# Nanobody variants against the molybdopterin-guanine dinucleotide biosynthesis adapter protein

The starting design was a 120-residue nanobody with no well-defined placement on its target, the molybdopterin-guanine dinucleotide biosynthesis adapter protein. None of these binders was made or assayed; all structures and binding effects are predictions.

Target sequence: MVKVLQVVGYKKSGKTTTMNQIIKQLKSLNYHVAVVKHHGEIGGQEIDIPQSRDHITYIESGADESIVQGYQYIHKLRRNAALELEMIINEEVTCKDIVLVEGYKAARYDKIVLYNNEEDKQTLSQLSNIVLMVDTSVDSEAVIYEFIQSWVGDTRETF

Starting nanobody: EVQLVESGGGVVQPGGSLRLSCAASGFTISRYSMYWYRQAAGIERELIAAIFRRGSIKYVDSVKGRFTISRDNSENTMYLQMNSLRAEDTGLYYCATLYLNSNGIYWQYWGQGTLVTVSS

Computed backbone of the complex, before any changes:
Amino acid sequence: MVKVLQVVGYKKSGKTTTMNQIIKQLKSLNYHVAVVKHHGEIGGQEIDIPQSRDHITYIESGADESIVQGYQYIHKLRRNAALELEMIINEEVTCKDIVLVEGYKAARYDKIVLYNNEEDKQTLSQLSNIVLMVDTSVDSEAVIYEFIQSWVGDTRETF
Amino acid sequence: EVQLVESGGGVVQPGGSLRLSCAASGFTISRYSMYWYRQAAGIERELIAAIFRRGSIKYVDSVKGRFTISRDNSENTMYLQMNSLRAEDTGLYYCATLYLNSNGIYWQYWGQGTLVTVSS
Repeated sequence: MVKVLQVVGYKKSGKTTTMNQIIKQLKSLNYHVAVVKHHGEIGGQEIDIPQSRDHITYIESGADESIVQGYQYIHKLRRNAALELEMIINEEVTCKDIVLVEGYKAARYDKIVLYNNEEDKQTLSQLSNIVLMVDTSVDSEAVIYEFIQSWVGDTRETF
Repeated sequence: EVQLVESGGGVVQPGGSLRLSCAASGFTISRYSMYWYRQAAGIERELIAAIFRRGSIKYVDSVKGRFTISRDNSENTMYLQMNSLRAEDTGLYYCATLYLNSNGIYWQYWGQGTLVTVSS
């Protein structure tokens, strides 16, 4: 079964840095990793896609999905059907050892919560399924590394 | 209640030594990773040493060979032996742990700090 871990926090809490650190760590442990990110500010703009405008126009013309094979990457667009995170993970993710999720504060997967001030700490501590609260105003790399080693499980860890 | 209390700070000349202590209560230190941080004036706290719950130890490059982290499980106390102290080692020294609370959440817990001043 796929393991899912969320990284949540407000703007400038270090989410991208933390996500990238965790990805590097999991890859060094030979996991296959998929990433799902929420881009969901109320009234926000759609994601800019720097690749082909044709990709977008096919969707606007009614296609349900569009796949563009680039030199290094495959780009896939699919019309947003207001899917819940669980459906996205089950239907859209093909690389299935670990799914890292940036955001989706209301979802109920295991969460690392990043904060860099007391107000955010208190607000975010109310989220469900928190497994780690991290103060990113201090050097947090070792704390996150240690937690991830534990979270992925230990097949040989002594008890 | 989880509590960490640092002691052993003071004023020392360059090249001198100090031993810091971090007395823990409310949990058993052998079951958790323990950390030393320092904070110079106007700078963010920086990690300097860690002893992980499985026994492995990490130092940042600036203190390797000069500082030694250890713990005494019978006294529930972590130590930082600081040798060959330099002016740049001046700052507040904090111990910290990543503790699993009764709700199943890991939190960073901190002591209040002990001041080390290295001056001639």

Numbering runs sequentially along each chain, without an antibody scheme. Every mutation belonged to the nanobody and was made on, and compared with, the working design, meaning the best one so far.

## 1. F52H and I105M

F52 in CDR2 and I105 in CDR3 had no assignable contacts. Changing them to histidine and methionine lowered predicted affinity. The placement remained uncertain, so contacts offered no explanation.

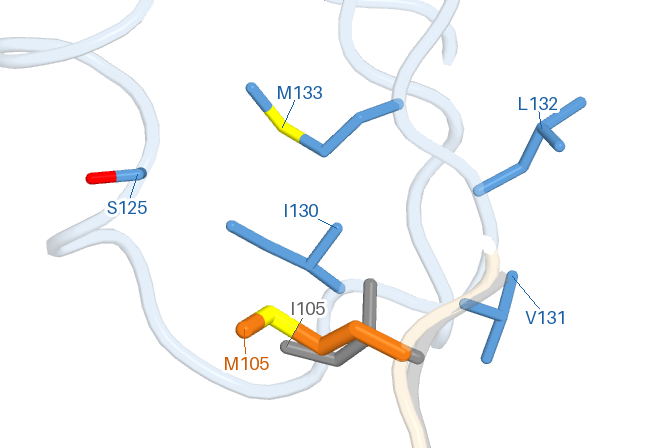
I105M, with the old side chain gray, the new one orange, and target residues including I130 and L132 blue. The close-ups each come from a single predicted structure, whose polar contacts are dashed; some don't hold up in repeat predictions, and the text doesn't count them.

## 2. Y106M

Methionine replaced the aromatic Y106 in CDR3, whose partners were unknown. Predicted affinity was lower, with no reliable pose to show why.

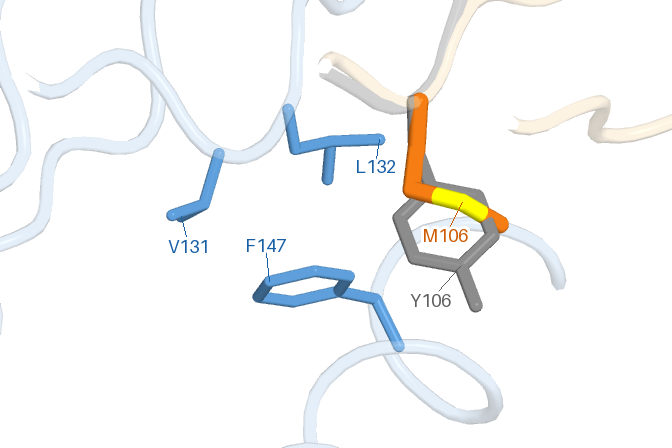
Y106M with target residues V131, L132 and F147.

## 3. F52Y

This mutation added a hydroxyl to F52, still without defined contacts. Predicted affinity fell, and the unsettled placement left the cause open.

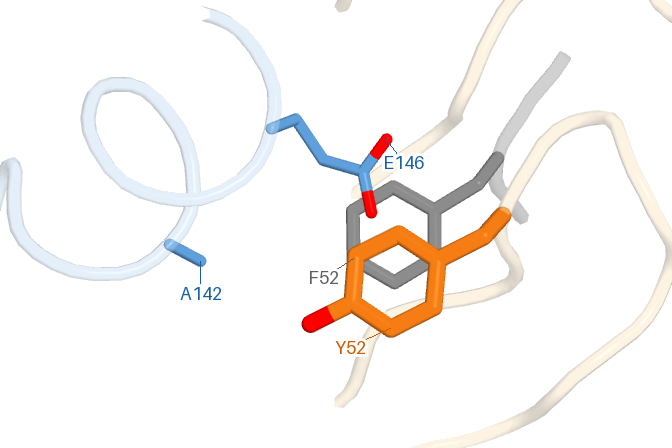
F52Y with target residues A142 and E146.

## 4. Q108H

Q108 in CDR3, also without known partners, became histidine. The result was lower predicted affinity and no interpretable interface, so the start remained the working design.

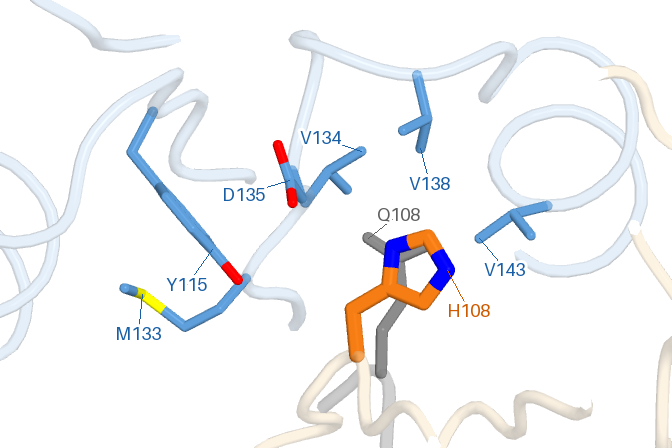
Q108H with target residues including M133, V138 and V143.

## 5. S33A and W107E

S33 in CDR1 lost its hydroxyl, and W107 in CDR3 became glutamate; neither had defined contacts. Predicted affinity was far higher, and both mutations were carried forward.

The nanobody now had a clear pose. Its A33 rested against target E146, while its E107 formed a salt bridge with target K121 and touched target M133. Charge pairing and a snug methyl group may both have helped, but their contributions were not separated.

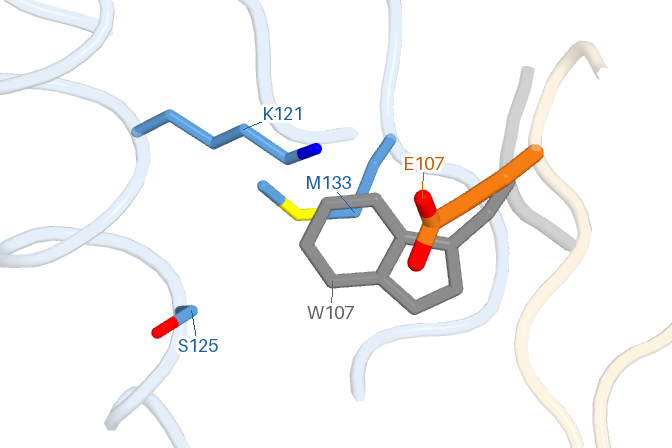
W107E with target residues K121, S125 and M133.

## 6. F52M and L98W

F52, lying against target A142, Y145 and E146, became methionine. L98 in CDR3, touching target V143, became tryptophan. Predicted affinity dropped sharply, and the pose became uncertain. The bulky indole may have crowded the target helix, though either mutation could have been responsible.

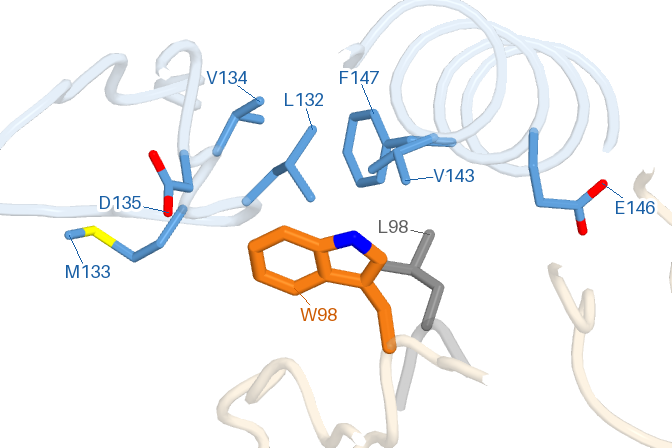
L98W overlaid on the earlier design's pose, with target residues including V143, E146 and F147.

## 7. A33H and Y35V

In CDR1, A33 touched target E146, and Y35 lay against target A142 and V143. With histidine and valine in their places, predicted affinity was much lower. No dependable pose remained. Histidine was possibly too large for alanine's space, but its effect was not isolated.

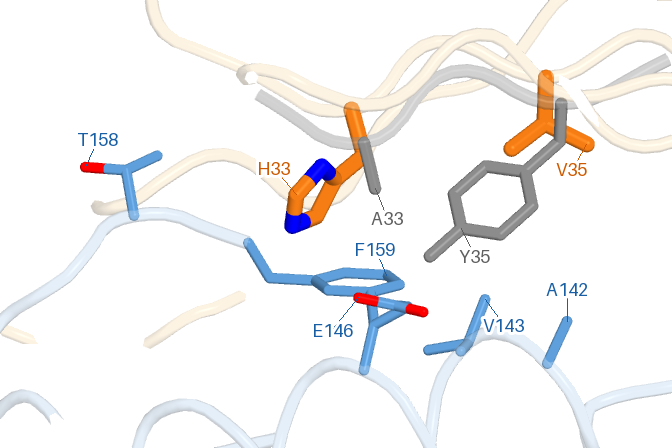
Y35V and A33H with target residues including A142, V143 and E146.

## 8. F52H and L98G

Histidine replaced F52 against target A142, Y145 and E146, and glycine replaced L98 against target V143. Predicted affinity fell steeply, and the nanobody lost its clear placement. Together, the mutations probably removed too much nonpolar surface facing the helix.

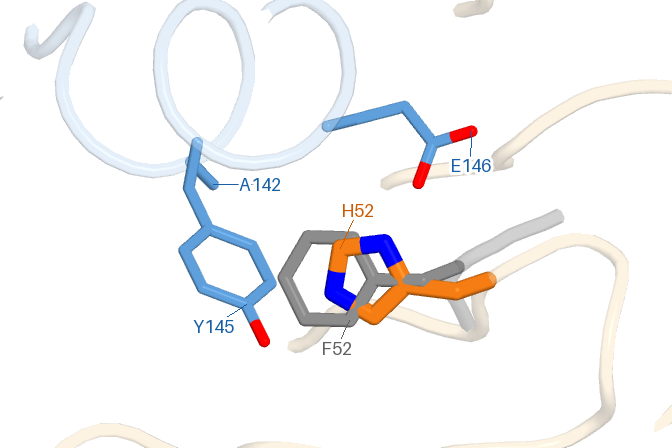
F52H overlaid on the earlier design's pose, with target residues A142, Y145 and E146.

## 9. Y35I

Y35, which contacted target A142 and V143, became isoleucine. Predicted affinity was higher, making this the working design.

I35 only grazed those residues. Elsewhere, nanobody L98 gained contact with target F147, and nanobody E107 lost contact with target M133. A smaller hydrophobic side chain may have let its neighbours settle better against the helix. Valine was also smaller, but A33H had obscured its effect in design 7.

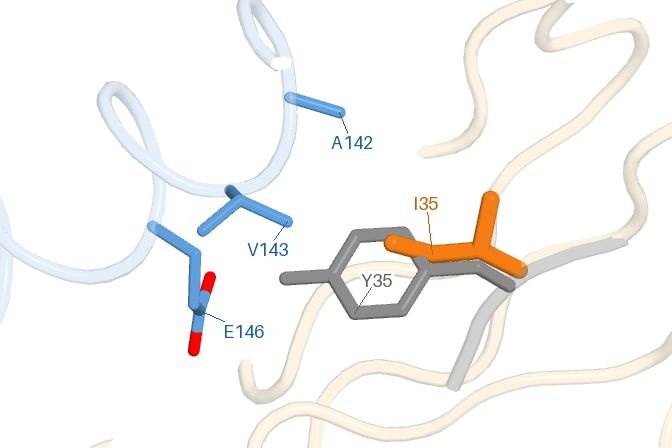
Y35I with target residues A142, V143 and E146.

## 10. Y32H and A33K

Y32 in CDR1, without a consistent target partner, became histidine, while A33, against target E146, became lysine. Predicted affinity was far lower, with no reliable pose. Lysine might have paired with the glutamate, but its length plausibly outweighed any attraction. Y32H could also have contributed.

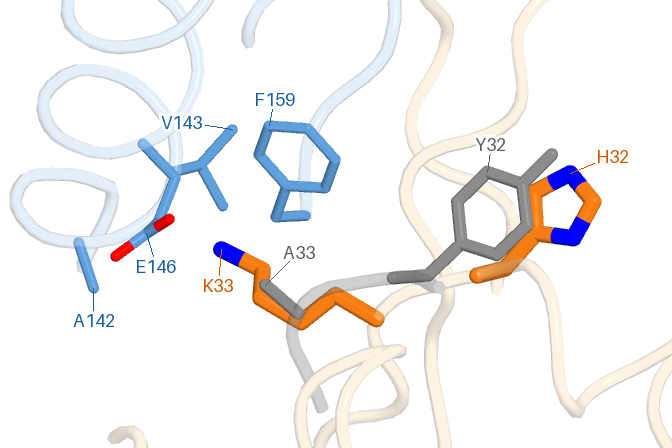
A33K and Y32H with target residues A142, V143, E146 and F159.

## 11. Y106R

Y106 made backbone-to-backbone hydrogen bonds with target V131 and M133 and nestled against target L132 and F147. Arginine here gave much lower predicted affinity and an uncertain placement. It could offer the same backbone bonds, so the likely problem was exchanging an aromatic ring for a charge on a hydrophobic patch.

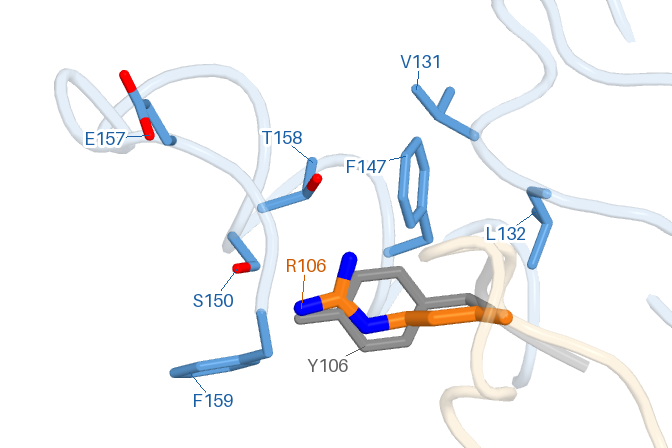
Y106R with target residues including V131, L132 and F147.

## 12. Y32L and K58T

Leucine replaced Y32, which had no persistent contact, and threonine replaced K58 in CDR2, which formed a salt bridge with target E141. Predicted affinity dropped a long way, and the pose was unresolved. Losing the charge pair was a plausible cause, although Y32 may have supported its own loop.

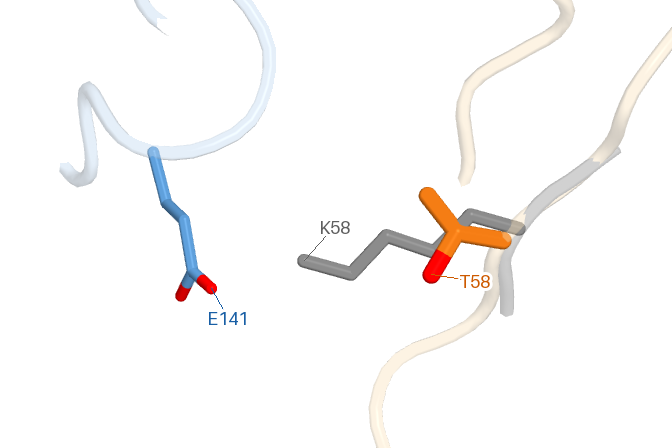
K58T with target residue E141.

## 13. K58Y and I105L

K58, paired with target E141, became tyrosine, and I105, against target I130 and L132, became leucine. This design had far lower predicted affinity and no settled pose. The missing charge, the altered branching at 105, or both could have mattered.

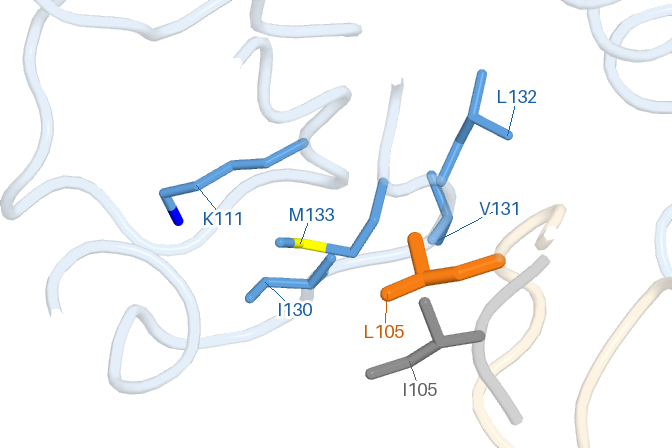
I105L overlaid on the earlier design's pose, with target residues including I130 and L132.

## 14. I35D and K58H

Aspartate replaced I35, which brushed target A142 and V143, and histidine replaced K58, the partner of target E141. Predicted affinity was much lower.

D35 sat near the negative target E146, H58 had no steady partner, and the nanobody shifted. Its Y37, I105 and W110 gained contacts with target S140, M133 and D139, respectively. Meanwhile its A33 left target E146, its R45 left target V138, and its Y37 lost a hydrogen bond to the target D139 backbone. Repulsion and the missing salt bridge probably outweighed the gains.

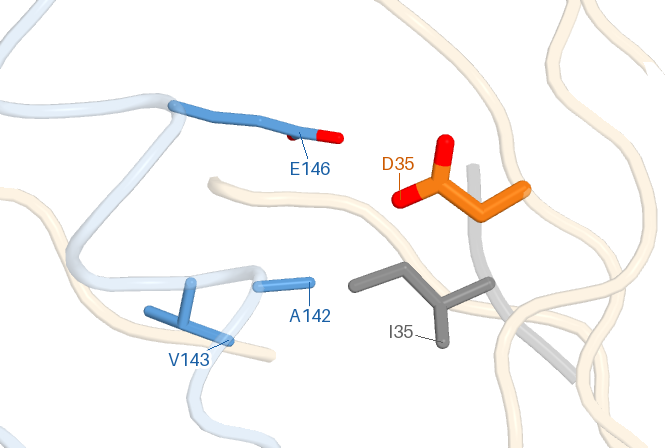
I35D with target residues A142, V143 and E146.

## 15. A33V and Y106T

A33, against target E146, became valine. Y106, bonded to the target backbone and touching target L132 and F147, became threonine. Predicted affinity fell heavily, leaving no clear pose. Valine may have crowded the helix, while threonine probably could not cover the ring's patch.

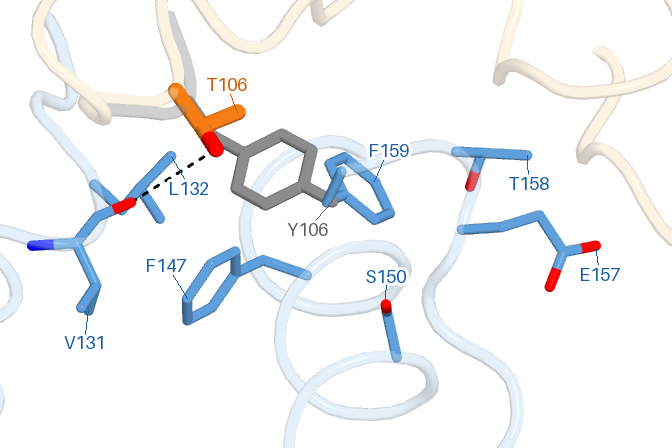
Y106T with target residues including V131, L132 and F147.

## 16. F52L and R53S

Leucine replaced F52, against target A142, Y145 and E146. Serine replaced its CDR2 neighbour R53, which held target E146 through a salt bridge and a backbone hydrogen bond. Predicted affinity rose, and both mutations were kept.

L52 lay against target Y145 and F159. S53 retained the backbone bond and swapped the salt bridge for a hydrogen bond to target E146, while nanobody L98 lost contact with target F147. The smaller pair may have fitted this surface better, though neither could be credited alone.

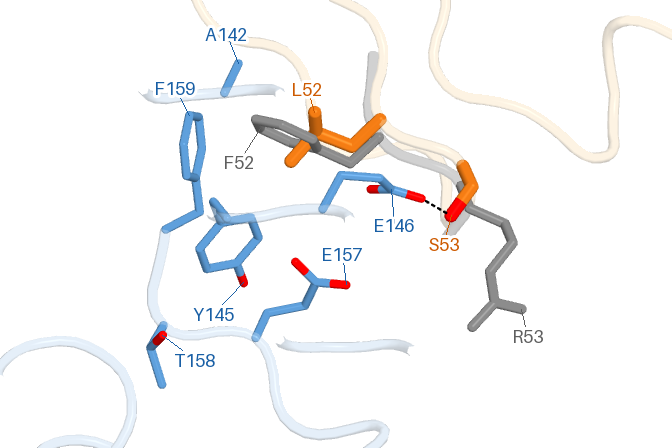
F52L and R53S with target residues including Y145, E146 and F159.

## What the predictions favored

Design 16 was the best overall. It carried S33A, Y35I, F52L, R53S and W107E, with a confidently modelled interface and far higher predicted affinity than the start.

Final sequence: EVQLVESGGGVVQPGGSLRLSCAASGFTISRYAMIWYRQAAGIERELIAAILSRGSIKYVDSVKGRFTISRDNSENTMYLQMNSLRAEDTGLYYCATLYLNSNGIYEQYWGQGTLVTVSS

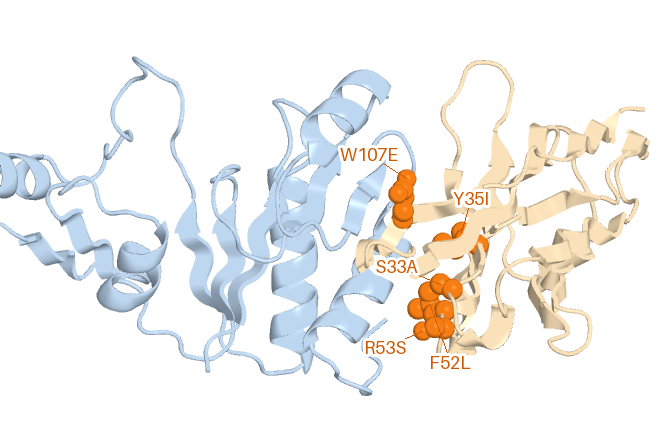
The whole final complex, with the target pale blue, the nanobody pale orange, and side chains differing from the start as orange spheres.

Along the target strand around L132, the predictions favored a CDR3 with hydrophobic I105, aromatic Y106 paired backbone to backbone, and acidic E107 reaching target K121.

Against the target helix around V143 and E146, they favored a nanobody with small A33, aliphatic residues at 35, 52 and 98, and hydrogen-bonding S53, with Q108 adding packing. Framework residues Y37, R45, L47 and W110 covered the target loop at V138 and D139. Lysine remained preferred at nanobody position 58, although it ended against target F159 rather than E141.

The predictions argued against removing the nanobody's ring at 106. They also disfavored larger residues at 33, an acid at 35, glycine or tryptophan at 98, and replacing K58, but these warnings came from paired mutations and were less certain.